Designing a minibinder against a clostridial FeS cluster biogenesis protein

This site poses a mixed chemical problem. A binder has to satisfy exposed backbone along a strand edge, cover nonpolar side chains on a short helix, and accommodate the charged and polar groups in the loops around them. The target is an FeS cluster biogenesis domain-containing protein from Clostridia, and the binder is a 74-residue miniprotein. All structures and binding effects here are predictions, not measurements, and may be mistaken.

Target sequence: MKVIASREAIEYLKDYLKDKEKNAVRFQLCEVCCGTAEMEMVYDRQKDDDECYELEGIKFVASKDFSFLVGNVYIEKTEHGVDIKKNYNY

Starting binder: GNKVILTLEYLIKKLKFLIKQVKKEVPDGEEIIKYAKEVLDIVENGEDDGYSDDEKFNMLMKPIRLLVRALNSQ

In the starting model, the binder's first six residues run along the target, making backbone hydrogen bonds to residues including Ala37, Met39 and Met41. Binder helix 1 faces the target's Phe68, Leu69 and C-terminal tail, while helix 3 reaches from the loop around target Gly35 to target Asp65. Each variant is compared with the reference, the best design up to that point.

Mutating Leu6 to Gln and Lys14 to Tyr is predicted to destabilize the complex severely. The variant has no reliable bound structure. In the reference, binder Leu6 lies against target Met39 and Phe66, a nonpolar setting that should suit an amide poorly. Binder Lys14 rests on target Phe68 and Leu69 and hydrogen bonds to the Tyr90 backbone. Either mutation could be responsible.

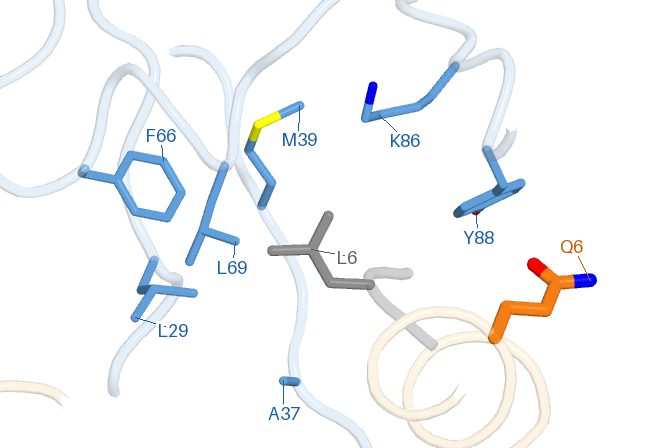
Leu6 to Gln overlaid on the earlier pose near target Met39 and Phe66, with the old side chain gray, the new one orange and target residues blue. The close-ups each come from a single predicted structure, whose polar contacts are dashed; the text goes by what most predictions agree on, which may be fewer bonds.

Should the binder carry Phe57 to Leu and Arg65 to Leu, its affinity is expected to rise. In helix 3, position 57 trades contact with target Leu29 and Ala37 for Gly35. Arg65 only grazed target Leu29, whereas the new leucine rests against target Asp65. Binder Leu11 also reaches target Leu69 as binder Met61 leaves it, so the helices may settle differently. Both mutations enter the reference.

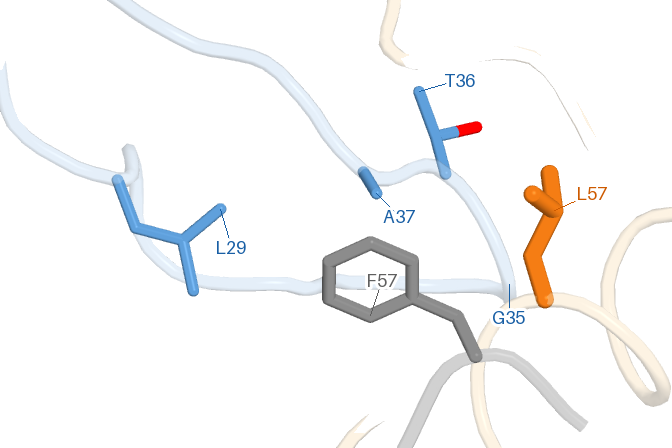
Phe57 to Leu with target Leu29, Gly35 and Ala37.

Carrying Leu6 to Tyr and Leu65 to Val, the binder is predicted to be much weaker than the reference. The tyrosine keeps the backbone bond to target Ala37 and adds one to the Leu69 backbone, but loses target Phe66. The shorter valine has no steady contact, and binder Leu11, Lys13 and Asp54 lose theirs. The ring may be displacing the binder.

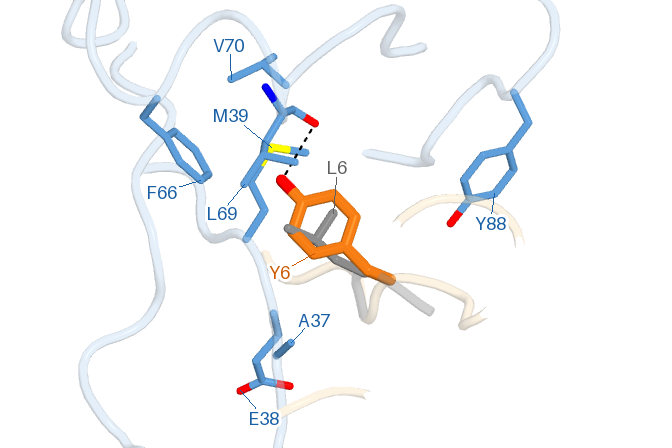
Leu6 to Tyr with target Met39, Phe66 and Leu69.

Ile64 to Val with Leu65 to Tyr appears in the model to impair binding. These helix 3 positions still touch target Leu69 and Asp65 respectively, so the contacts do not explain the decline.

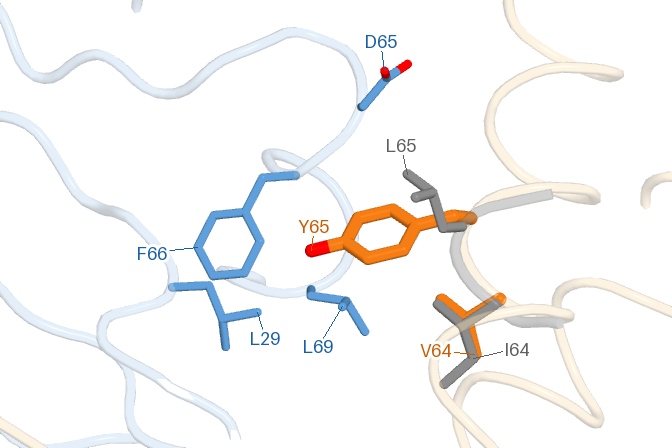
Ile64 to Val and Leu65 to Tyr with target Asp65 and Leu69.

The Lys14 to Ile, Arg69 to Tyr variant is predicted to bind far worse than the reference. Isoleucine keeps target Leu69 but loses Phe68, and has no amino group to bond to the Tyr90 backbone. In helix 3, the tyrosine gives up the arginine's salt bridge to target Asp65 and finds no steady partner. Two polar links thus disappear together.

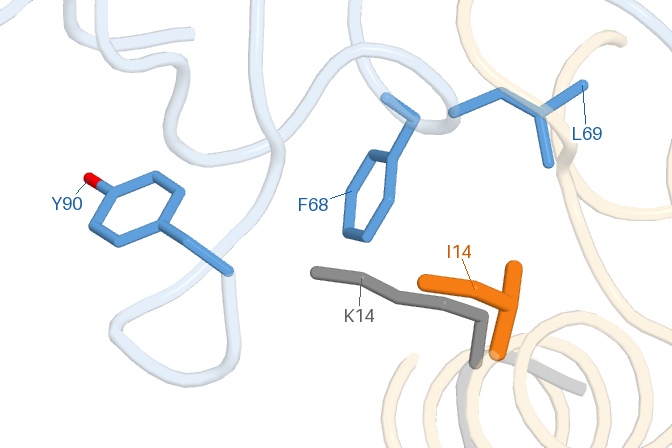
Lys14 to Ile with target Phe68, Leu69 and Tyr90.

Modelled binding strength for Leu65 to Arg with Val68 to Tyr is far lower than for the reference. The restored arginine hardly reaches target Asp65, despite its complementary charge. Binder Val68 touched both Asp65 and Phe68 of the target, but tyrosine keeps only Phe68. Binder Asn72 also loses its bond to the target Lys64 backbone, suggesting that helix 3 sits less snugly.

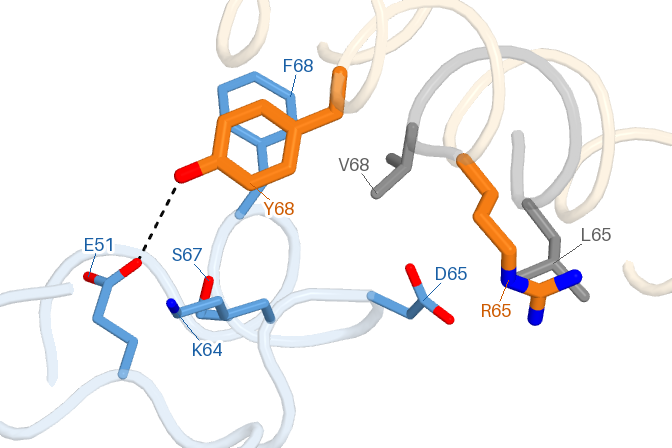
Leu65 to Arg and Val68 to Tyr with target Lys64, Asp65 and Phe68.

Mutating Lys3 to Tyr and Tyr10 to Lys greatly destabilizes the predicted complex. No dependable pose emerges. In the reference, the binder's strand residue Lys3 lies against the oppositely charged target Glu40. Binder Tyr10, in helix 1, packs among target Leu69, Lys86 and Tyr88 and hydrogen bonds to the first two. Lysine there would remove the ring and put a positive charge near Lys86.

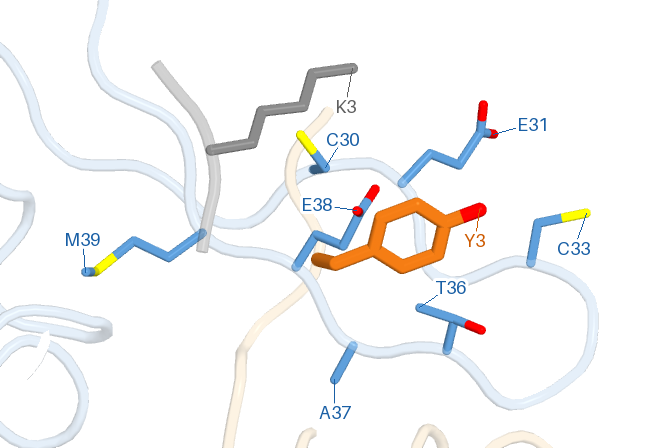
Lys3 to Tyr overlaid on the earlier pose near target Cys30, Cys33 and Glu38.

With Gly1 to His and Tyr10 to His, affinity is expected to fall steeply. Again the binder cannot be placed with confidence. Histidine is aromatic but may be too short for the hydrogen bonds of binder Tyr10. The other mutation could also matter, since it adds bulk where the binder's terminal glycine makes backbone bonds to target Asp83 and Ile84.

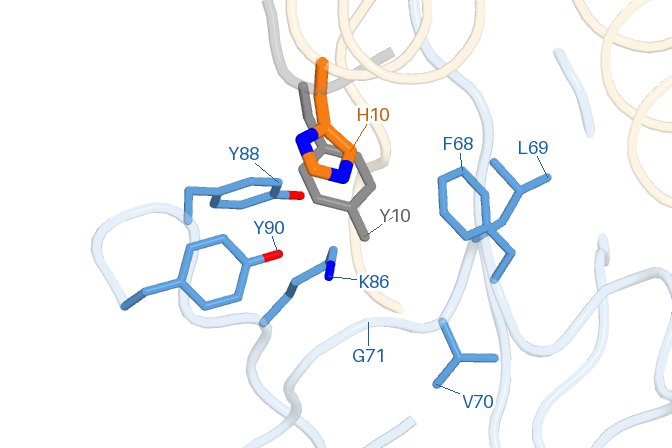
Tyr10 to His with target Leu69, Lys86 and Tyr88.

Carrying Ile64 to Val and Arg69 to Glu, the binder is predicted to be far weaker. Valine still touches target Leu69, but glutamate loses the salt bridge and scarcely meets target Asp65, which it would tend to repel. Binder Leu11 and Leu65 also lose contact. The earlier Val64 variant declined less, which points tentatively to the charge reversal.

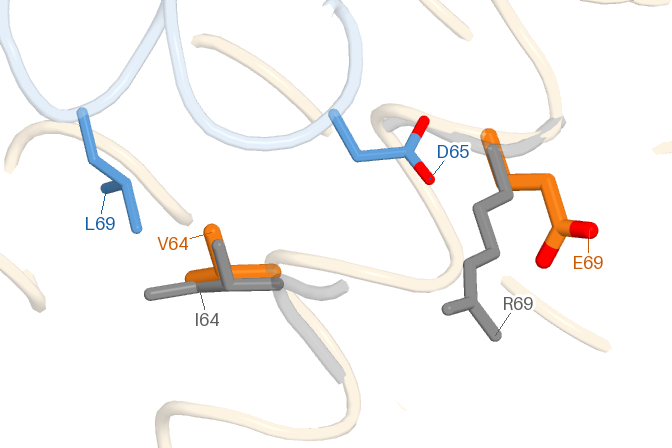
Ile64 to Val and Arg69 to Glu with target Asp65 and Leu69.

Ile5 to Ala with Asp54 to Ser appears to enhance modelled binding. Strand position 5 bonds to target Tyr88 through its backbone, which alanine does equally well. In helix 3, serine keeps target Gly35, drops Cys34 and removes a negative charge facing an acidic target. No contact is gained, so the source of the benefit is unclear. This variant becomes the reference.

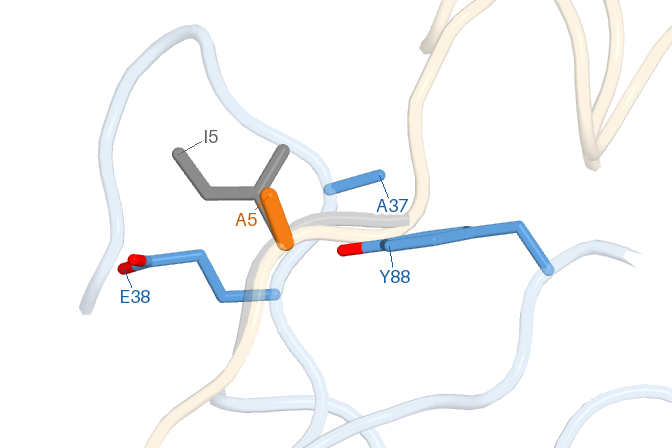
Ile5 to Ala with target Ala37, Glu38 and Tyr88.

The Lys13 to Trp, Lys14 to Asn variant has far worse computed binding. Both lysines bonded to the backbone of the target's tail. Tryptophan instead packs against target Asn89 and Tyr90, while asparagine keeps Phe68 and Leu69 but switches its bond from Tyr90 to Asn89. Binder Ala5 and Thr7 lose target Tyr88, and binder Gly1 loses its bond to Ile84, suggesting that the disturbance spreads along the strand.

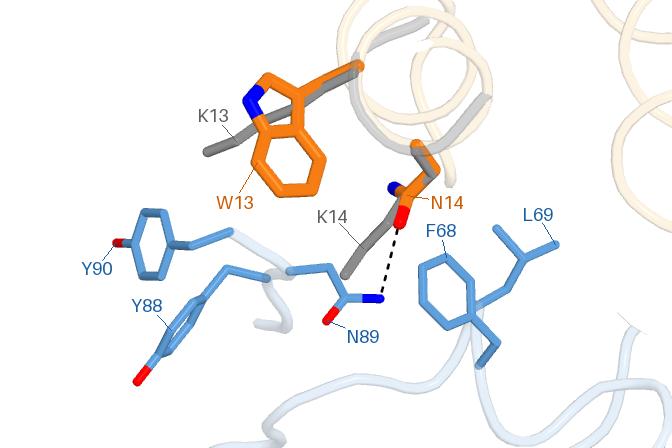
Lys13 to Trp and Lys14 to Asn with target Phe68, Asn89 and Tyr90.

Predicted binding strength for Lys13 to Arg with Arg69 to Ser is lower than for the reference. The new arginine keeps the charge and shifts its backbone partner from target Asn89 to Tyr88. Serine is too short and uncharged to preserve the salt bridge to target Asp65. Binder Asn72 picks up a hydrogen bond to that aspartate, apparently without compensating.

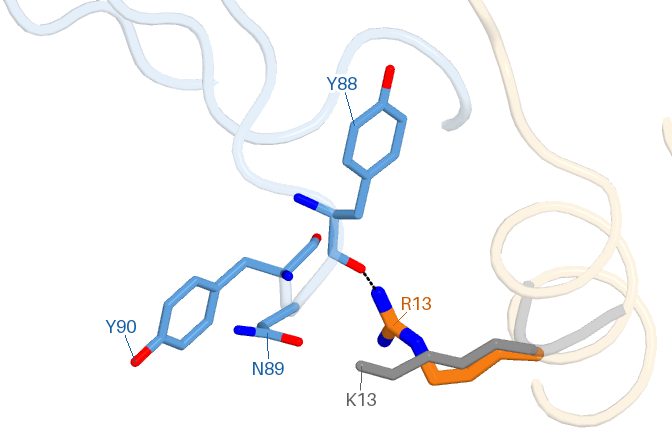
Lys13 to Arg with target Tyr88, Asn89 and Tyr90.

Mutating Ala5 to Tyr and Asn72 to Glu is predicted to destabilize the complex. Tyrosine retains the backbone bond to target Tyr88 and adds contact with Glu38. Near the end of helix 3, glutamate trades a bond to the target Lys64 backbone for one to the Asp65 backbone. This brings two carboxylates close together, a plausible cost.

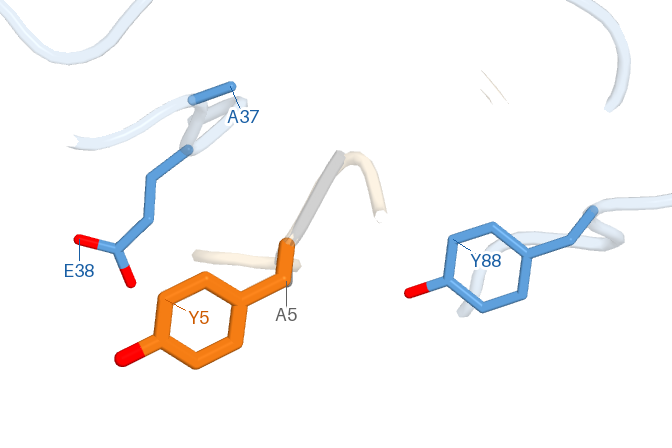
Ala5 to Tyr with target Ala37, Glu38 and Tyr88.

Should the binder carry Val4 to Glu and Lys37 to Arg, its affinity is expected to drop sharply. Position 37, in helix 2, has no steady target contact either way, making the strand mutation the likelier cause. Valine packed against target Met39, Ile84 and Lys86. Glutamate keeps the backbone pairing and gains a bond to the Lys86 backbone, but loses the Met39 packing and puts charge beside nonpolar Ile84. Binder Leu6 also loses target Phe66.

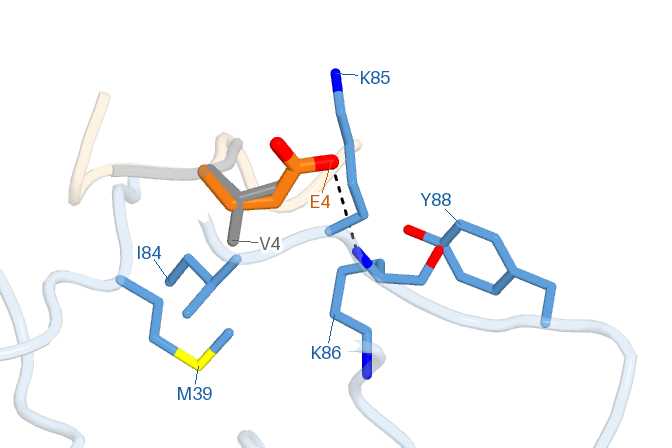
Val4 to Glu with target Met39, Ile84 and Lys86.

Carrying Asn2 to Met and Leu57 to Val, the binder is predicted to be about as strong as the reference, which is retained. Methionine keeps the backbone pairing with target Met41 and replaces a side-chain hydrogen bond with packing on Met41 and Tyr43. Valine touches target Val32, Gly35, Thr36 and Ala37, where leucine only brushed the last two. Gains and losses may cancel.

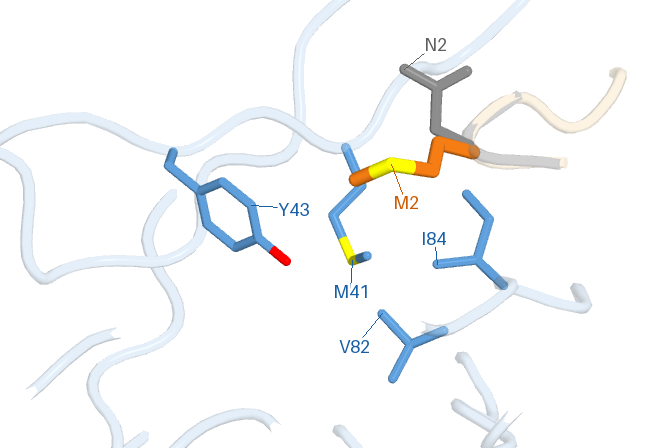
Asn2 to Met with target Met41 and Tyr43.

Phe17 to Ile with Leu18 to Val appears to enhance binding in the model. Both helix 1 positions still touch target Phe68, now with smaller side chains. Binder Lys14 gains a bond to the Phe68 backbone, and binder Leu57 settles onto target Ala37. Less bulk may allow a closer approach. The pair is carried into the reference.

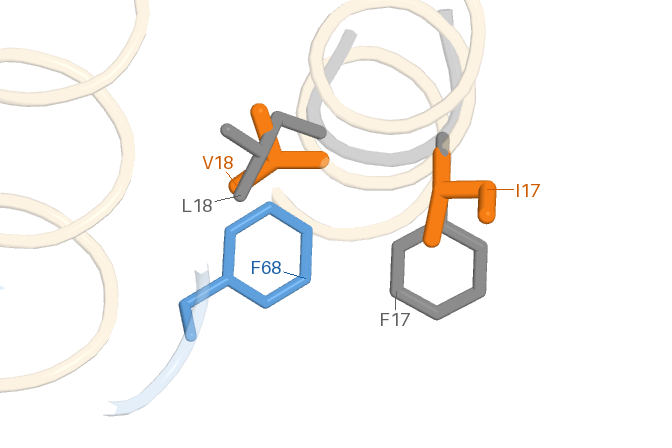
Phe17 to Ile and Leu18 to Val with target Phe68.

The Leu6 to Lys, Lys14 to Leu variant is predicted to bind far worse. It yields no trustworthy pose. In the reference geometry, the swap would place a charge against target Met39 and Phe66 and remove the amino group that bonds to the target Phe68 and Tyr90 backbones.

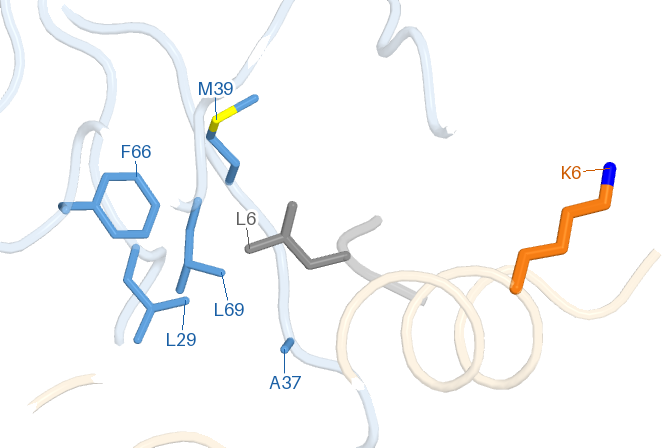
Leu6 to Lys overlaid on the earlier pose near target Ala37, Met39 and Phe66.

The best design overall carries Ile5 to Ala, Phe17 to Ile, Leu18 to Val, Asp54 to Ser, Phe57 to Leu and Arg65 to Leu. Its interface is modelled with confidence, and it is predicted to bind far better than the starting binder.

Final binder: GNKVALTLEYLIKKLKIVIKQVKKEVPDGEEIIKYAKEVLDIVENGEDDGYSDSEKLNMLMKPILLLVRALNSQ

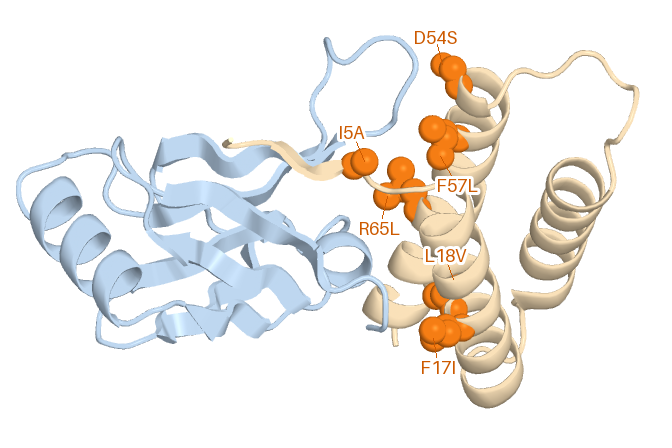
The final complex, with the target pale blue, the binder pale orange and the side chains that differ from the start as orange spheres.

Because mutations came in pairs, each position's role is an inference. The predictions favor a binder strand paired with the target backbone, with aliphatic Val4 and Leu6 covering target Met39, Ile84 and Phe66. In helix 1 they favor Tyr10, whose ring and hydroxyl suit the area around target Leu69 and Lys86, and Lys13 and Lys14, which reach the backbone of the target's tail. In helix 3 they favor Arg69 opposite target Asp65, with Ile64, Leu65 and Val68 packing alongside.

Around this core, the predictions favor compact side chains at binder positions 5, 17, 18, 54 and 57, though shrinking 64 or 65 brought no benefit in the pairs tried. They argue against polar or charged residues at 4 and 6, acids near target Asp65, and added aromatic bulk, since every variant introducing tyrosine or tryptophan fell behind its reference.